# Shaping a minibinder for a LysR-family regulator

The target, a LysR-family DNA-binding transcriptional regulator from Burkholderiales: MKLHQLRDFVAVASTGSLRAAARRLGLTQPSLSKSIQQLEKELGSALFERHARGAVLSFAGRAFLPRAETVLNELQRAASELQHLGGAGGHVNMAVSAAAALTALPEALTEFRRRYPDAAVRVVSGTFAVMFSELRAGALDFSIGPRPAVSLSEEFCVEQLFTNTRAVVCRAGHPLRHARSLGELTEAQWLVPGAMGLAAAEHDQVFLGLGLPVPRSVVQCEYPTALLSLLARTDMLAIVPRQYADARPFDSFLVEIPIGETLPGAEIVLIAKAAMPLTPAAEHMLTLLRRHIEYHVTAHRGGTQP

The starting binder, 69 residues long: SESFNFSEDDDDSDANYREAVRALLYSDDPEKKKKALKVYGRRKGLDVDDPEEAKEAFQEMLLNRYAFA

Computed backbone of the complex, before any changes:
Amino acid sequence: MKLHQLRDFVAVASTGSLRAAARRLGLTQPSLSKSIQQLEKELGSALFERHARGAVLSFAGRAFLPRAETVLNELQRAASELQHLGGAGGHVNMAVSAAAALTALPEALTEFRRRYPDAAVRVVSGTFAVMFSELRAGALDFSIGPRPAVSLSEEFCVEQLFTNTRAVVCRAGHPLRHARSLGELTEAQWLVPGAMGLAAAEHDQVFLGLGLPVPRSVVQCEYPTALLSLLARTDMLAIVPRQYADARPFDSFLVEIPIGETLPGAEIVLIAKAAMPLTPAAEHMLTLLRRHIEYHVTAHRGGTQP
Amino acid sequence: SESFNFSEDDDDSDANYREAVRALLYSDDPEKKKKALKVYGRRKGLDVDDPEEAKEAFQEMLLNRYAFA
Repeated sequence: MKLHQLRDFVAVASTGSLRAAARRLGLTQPSLSKSIQQLEKELGSALFERHARGAVLSFAGRAFLPRAETVLNELQRAASELQHLGGAGGHVNMAVSAAAALTALPEALTEFRRRYPDAAVRVVSGTFAVMFSELRAGALDFSIGPRPAVSLSEEFCVEQLFTNTRAVVCRAGHPLRHARSLGELTEAQWLVPGAMGLAAAEHDQVFLGLGLPVPRSVVQCEYPTALLSLLARTDMLAIVPRQYADARPFDSFLVEIPIGETLPGAEIVLIAKAAMPLTPAAEHMLTLLRRHIEYHVTAHRGGTQP
Repeated sequence: SESFNFSEDDDDSDANYREAVRALLYSDDPEKKKKALKVYGRRKGLDVDDPEEAKEAFQEMLLNRYAFA
């Protein structure tokens, strides 16, 4: 099994097309097809569906892809470390939730780039399923976000960074912006961020856990950009991380409704693969993120702890 | 004590489904959770007599939680 065969396979899988992958790789389509066929022969399984238009992964192809990516990513990390011994280059791939992105990311990244001006930095967001897959494959160095509601296997290290507080947030001119209780808001139109079913049940629990009726007017929104647009430009309310009202520039057009009730918070945790040491660049980025998170928590008291 | 207001029988409403999911997340009662799994599994088009398939599907849904906490 040859390294270029893994690289060729991943390119075909990611583009969905032999033609597009061949163009990206600077290969002829017959040469790329032969490379894939040789890999399939060595593995004893077809990696693509034989009768599909384009390049559709088979069951075996879906199983093999994360393994091929892990091998390629680990070799890239090793080569990068050797090329950048004591230097200012490298790669940092990280997932960052809204709370961490709004508190620390701009300052940490700005400072990181002064030390590592040539490093490639990738910042992503996504579901836990995607984040765990990319951590396993070595495509991500670490993630910072809410603690998942599932048991984590021993393959991951988990470190609590802070407890994030949540608030009811609305547009700055909202008619209910001065409400003092959640009970005054039950008849409003609510925007529920996150996945269907789960986010709705969690939203209901906030009201029912306080002995309040569940709001009847609810809009489900899974897009962060759409969430911000709807909050800023409609009379919809949302229960979101407090940073949506505290962080620049959002504090100029979003405000917290000062309810007396305490809303459920979230633990924000660092997750990394236990058996995969961070590169020097990734370690430095993480150090800067921890520092700026701590500064924000101290400065805003919204995450203040003993 | 927390109450969970759902029917395990022939109520396919979104309200019934949301209450079943809420019971799966927050109930301390194993029998309530077992009934809620049936509602959850039926909504997902799974065999209501096979709780393991519904349990696996629910764990997968928990993995879709990110970005908005």

The binder's first helix lies against target residues L198, A200, A201, D204 and Q205. Its third helix meets the target's nonpolar F128, A129, F132 and V150, and its tail reaches target G126 and P224.

Every structure and binding effect described here is computed rather than measured. Each variant makes swaps in the baseline, the best binder so far, and only an improvement is carried forward.

## The polar edge and the tail

Could R18K, L62W, R65A and A67S cost the binder some of its grip?

Prediction: No, the grip stays about the same. Position 65 loses its salt bridge to target E202, while S67 hydrogen-bonds to target G126 and W62 reaches target A149. Gains may offset losses.

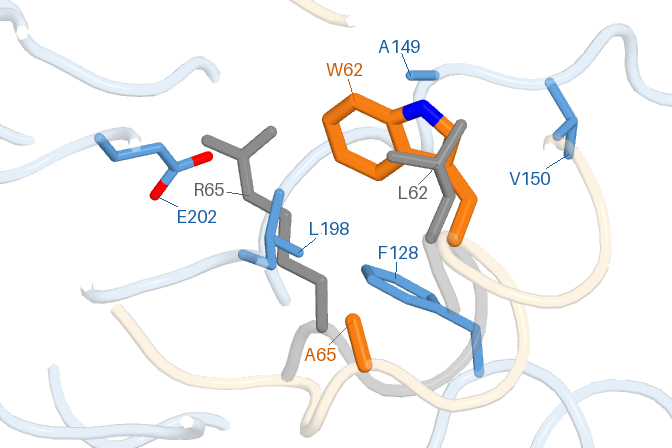
L62W and R65A near target V150, L198 and E202, with old side chains gray, new ones orange and target residues blue. Throughout, dashed lines are the polar contacts of just the one model drawn; some don't hold up in repeat predictions, and the text doesn't count them.

What is the binding outcome of E19T and Y66T?

Prediction: No meaningful shift. E19 only grazes target L208 to begin with, and the smaller T66 eases away from target G126. Neither original side chain seems essential here.

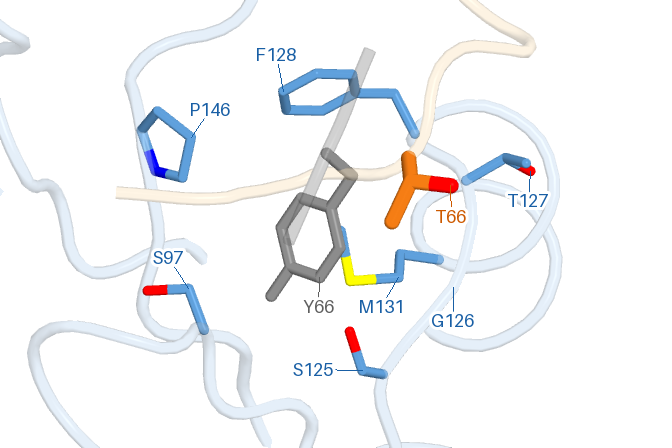
Y66T near target G126 and T127.

How would binding shift with E2D, R22F, N64R and A67E?

Prediction: It would likely weaken. No reliable bound arrangement emerges, so contacts cannot explain why, although phenylalanine cannot reproduce R22's hydrogen bond to target Q205.

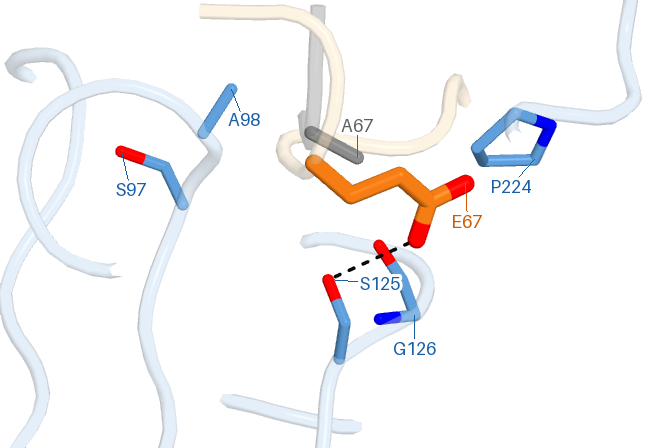
A67E near target S97, S125 and G126.

Can a variant with A67I and F68W out-bind the baseline?

Prediction: Yes, it can. Where A67 merely brushes target G126, I67 bonds to it backbone to backbone and nestles against target A95, V96, S97 and F128. W68 keeps the contact with target P224 and adds P193, E222 and Y223. Together, the larger side chains probably bury more nonpolar surface. Both swaps enter the baseline.

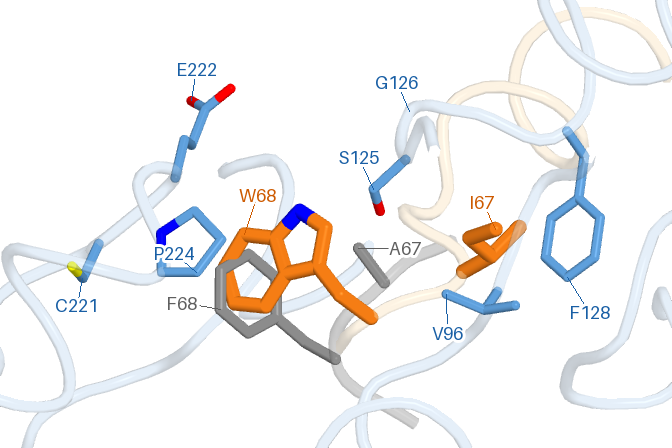
A67I and F68W near target V96, F128, E222 and P224.

Is a variant with E2F, R18I and N64M an improvement or a regression in binding?

Prediction: An improvement. F2 trades a hydrogen bond to target Q205 for a resting place against Q205 and G209. I18 gives up a salt bridge to target D204 and covers A201 as well as A200, while M64 stays peripheral. Nonpolar cover may be worth more here than polar bonds that compete with water. All three swaps are kept.

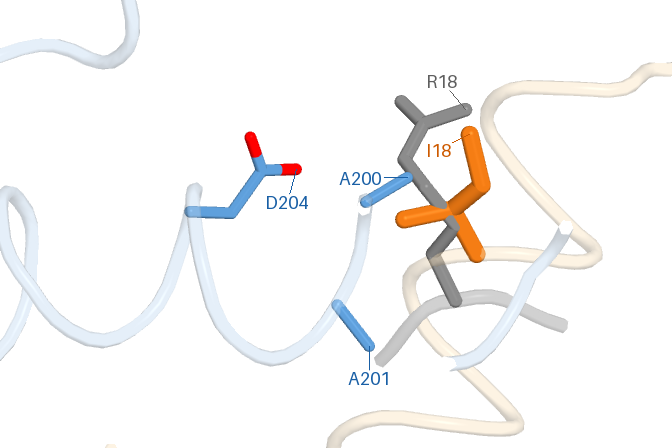
R18I near target A200, A201 and D204.

## The nonpolar patch and its neighbors

Could L63K and A69M loosen the binder's hold?

Prediction: Yes, greatly. K63 keeps the backbone bonds to target F128 and A129 but loses leucine's contact with F132, plausibly because a charge suits this patch poorly. M69 touches target P193 and G194 but drops a backbone bond to target R166.

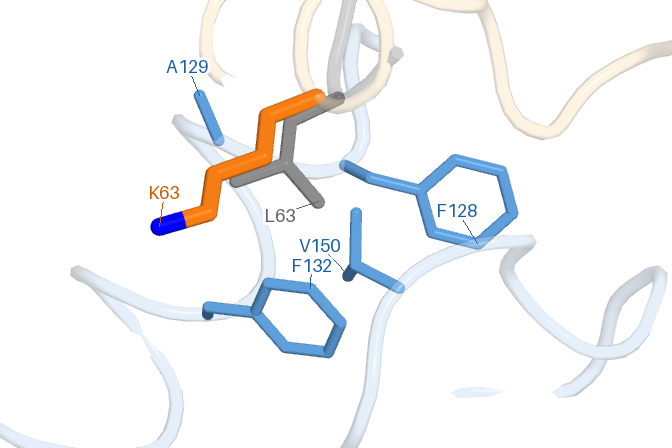
L63K near target F128, A129, F132 and V150.

What happens to binding with F2Q, V21I, R65Y and I67Y?

Prediction: A large reduction. Y65 forfeits the salt bridge to target E202 and the backbone bond to F128. Y67 loses touch with target F128 and its backbone bond to G126, and Q2 leaves target G209. The two rings may pull the tail out of register.

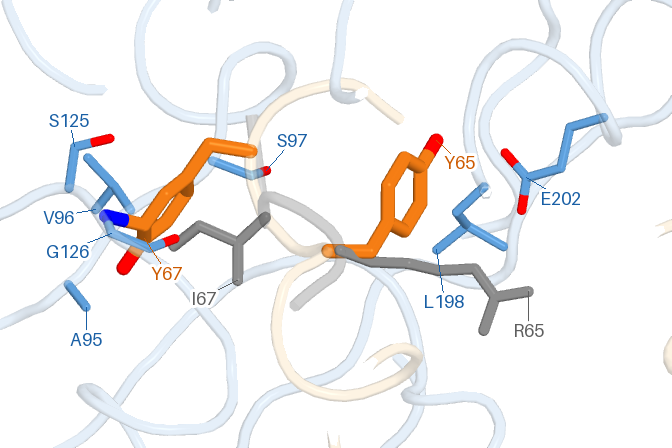
I67Y and R65Y near target V96, G126, L198 and E202.

How would binding respond to Y66D and A69M?

Prediction: It would likely weaken. D66 exchanges tyrosine's broad contact and hydrogen bond with target E222 for a bond to S125. M69 reaches target P193, V240 and P241, yet binder F2 shifts off target Q205 and G209. No single cause stands out.

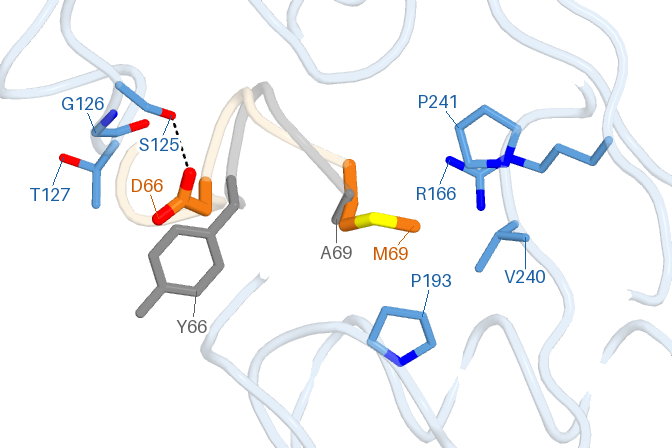
Y66D and A69M near target S125, R166, P193 and V240.

Can M61E, R65M, Y66L and W68F together beat the baseline?

Prediction: No, they fall far short. M65 cannot pair with target E202, and E61 and L66 both shed contacts. F68 abandons the target's P224 surface for A95, S125 and G126, while binder I67 loses target A95 and V96. Tryptophan may help keep the tail seated.

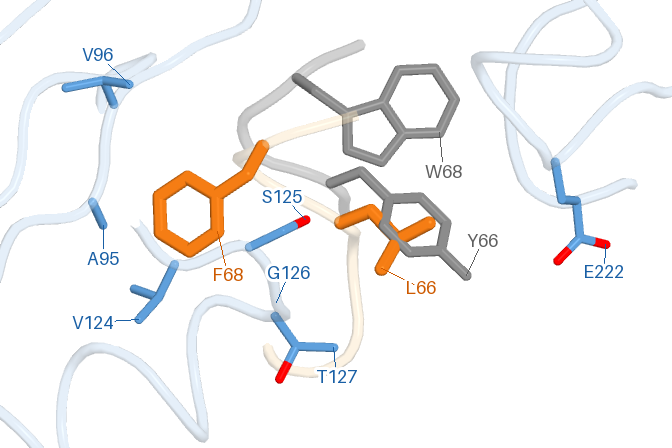
W68F and Y66L near target A95, G126 and E222.

Do F2W, L25F, L63Q and R65W amount to an improvement or a regression?

Prediction: A large regression. The swaps alter residues that touch target Q205, L198, F132 and E202, but the modelled placement is too uncertain to show which matters.

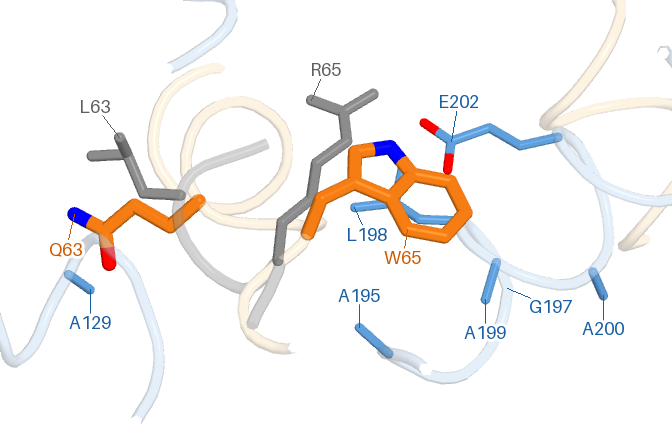
R65W and L63Q, overlaid on the baseline's pose, near target A129, L198 and E202.

Could Y17H, I18F, M64L and I67L cost the binder some grip?

Prediction: Yes, a great deal. The baseline's I18 fits against target A200 and A201, and its I67 against A95, V96 and F128. Side-chain shape may matter, but the variant yields no dependable complex to check.

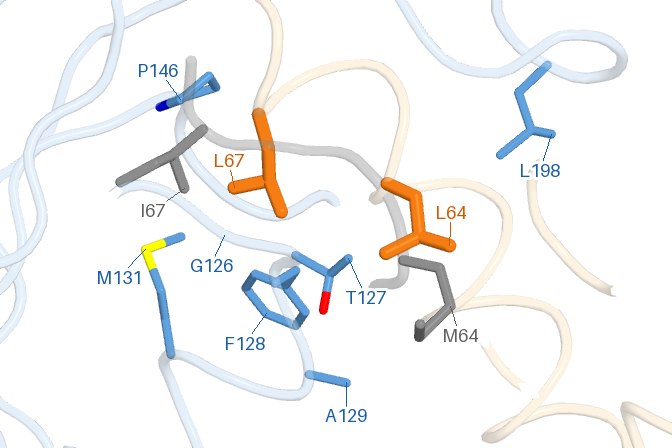
I67L and M64L near target G126, T127 and F128.

## Around target L198 and F128

What is the binding outcome of V21I, K32I, Y40F and Y66N?

Prediction: An improvement. The slightly larger I21 adds target G197 to valine's contacts with L198 and A201, and binder L62 and R65 also close on target L198. N66 loses the hydrogen bond to target E222, and positions 32 and 40 remain off the interface. A snugger fit around L198 may explain the gain, though no swap is isolated. All four join the baseline.

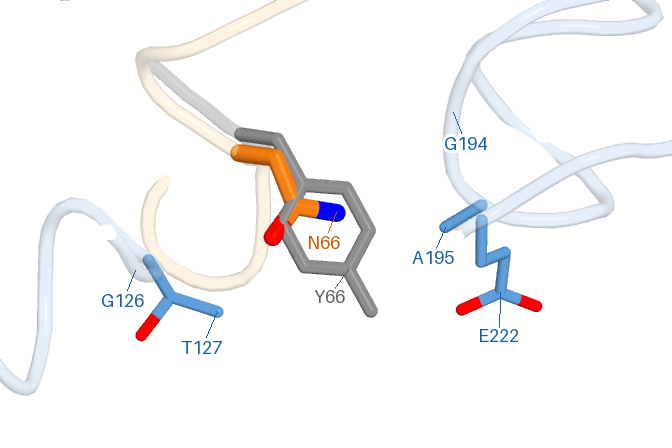
Y66N near target G126, T127 and E222.

How would binding shift with F2Q, R22Y, Y26N and L63I?

Prediction: It would likely weaken sharply. In the baseline, F2, R22 and Y26 surround target Q205, and L63 meets target F132. Both areas change at once, and no trustworthy pose emerges to separate the effects.

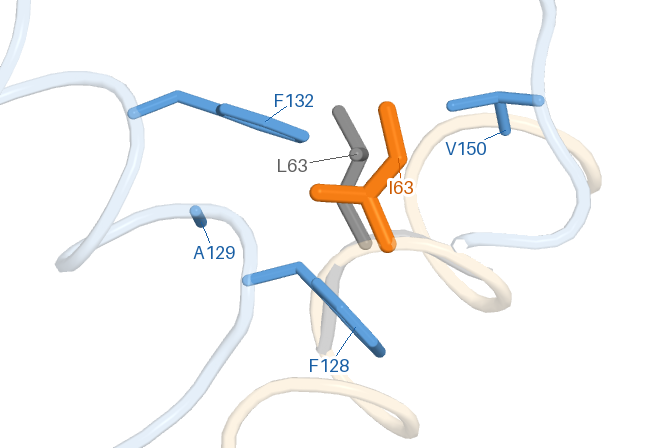
L63I, overlaid on the baseline's pose, near target F128, F132 and V150.

Can a variant with F58M and I67T out-bind the baseline?

Prediction: No, it falls short. T67 hydrogen-bonds to the backbone of target G126 but loses A95 and V96. Position 58 has no lasting target contact either way, so the lost nonpolar fit at 67 is the likelier cause.

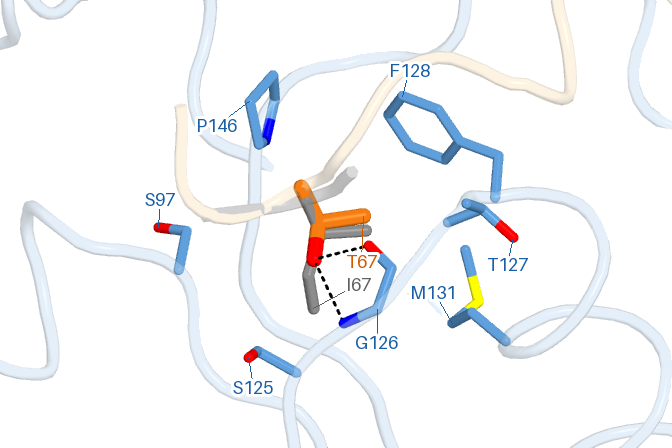
I67T near target G126 and F128.

Are L25V and A69T a step forward or back for binding?

Prediction: Neither; the variant performs on par. The shorter V25 retreats from target L198, while T69 stays against target P193 and gains a backbone bond to R166. The effects may be small or may cancel.

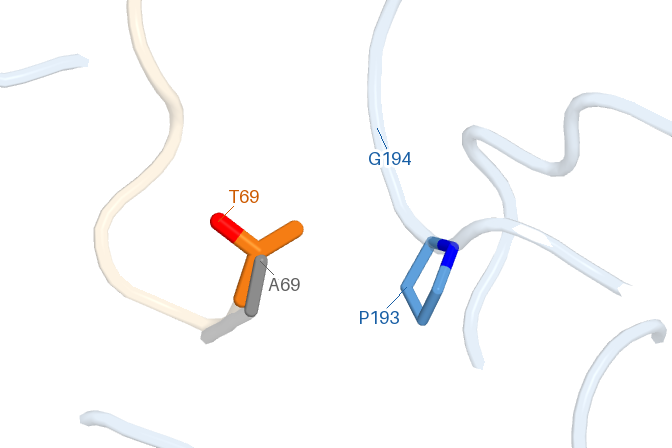
A69T near target P193 and G194.

Could E19L and L62I weaken the binder's grip?

Prediction: Yes, severely. Position 19 still only skims target L208. I62 keeps target V150 but trades L198 for A149, and binder F2 and R22 lose contact with target Q205 and D204, respectively. Branching nearer the backbone may disturb the fit, though these changes hardly explain so large a drop.

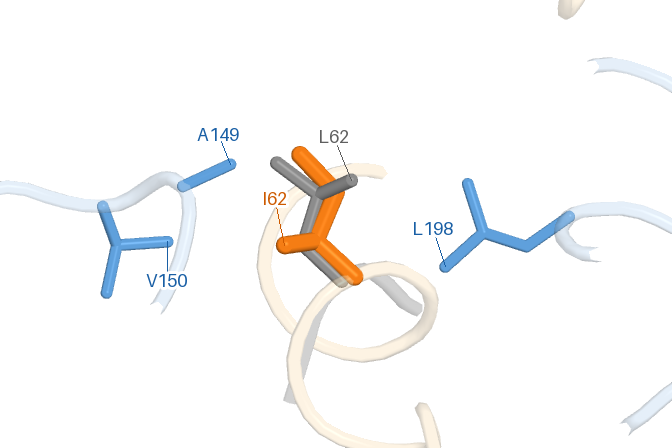
L62I near target A149, V150 and L198.

What do Y26F and L63Q do to binding?

Prediction: They greatly reduce it. F26 still touches target Q205, and Q63 retains leucine's partners, but binder M61 and L62 lose target G197 and L198, respectively. Burying a polar amide beside target F132 is probably costly even when contacts persist.

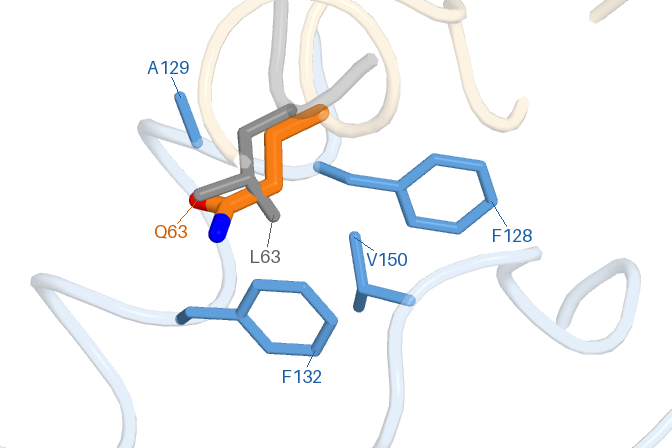
L63Q near target F128, A129, F132 and V150.

## The whole interface

The best design carries E2F, R18I, V21I, K32I, Y40F, N64M, Y66N, A67I and F68W. It is predicted to bind far better than the start, with a confidently modelled interface.

Its sequence: SFSFNFSEDDDDSDANYIEAIRALLYSDDPEIKKKALKVFGRRKGLDVDDPEEAKEAFQEMLLMRNIWA

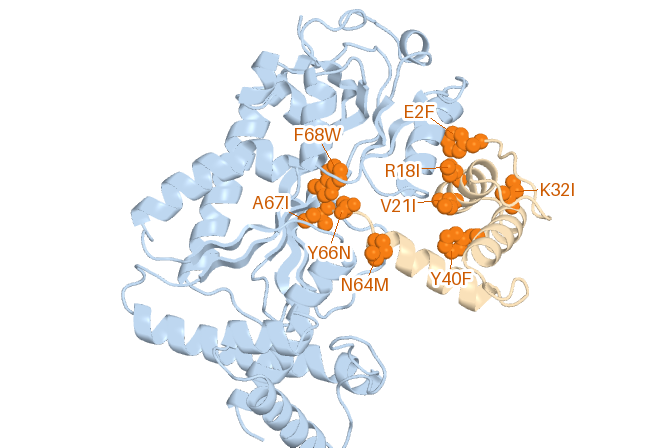
The final complex, with the target pale blue, the binder pale orange and side chains that differ from the start as orange spheres.

The predictions favor a nonpolar tail, with binder I67 against target A95, V96 and F128, and binder W68 against target P193, Y223 and P224. They also favor isoleucines at binder positions 18 and 21 over target A201, and leucines at 62 and 63 spanning target L198, V150 and F132. Binder F2, R22 and Y26 enclose target Q205, while backbone bonds from binder positions 63, 65 and 67 hold target G126, F128 and A129.

Binder position 66 can accept a small, neutral polar side chain. Replacing L63, I67 or R22 looks risky: every variant that does so is predicted to bind worse, although always alongside other swaps. The predictions especially discourage charged or polar side chains at 63, and they suggest that even leucine and isoleucine should not be assumed interchangeable at this interface.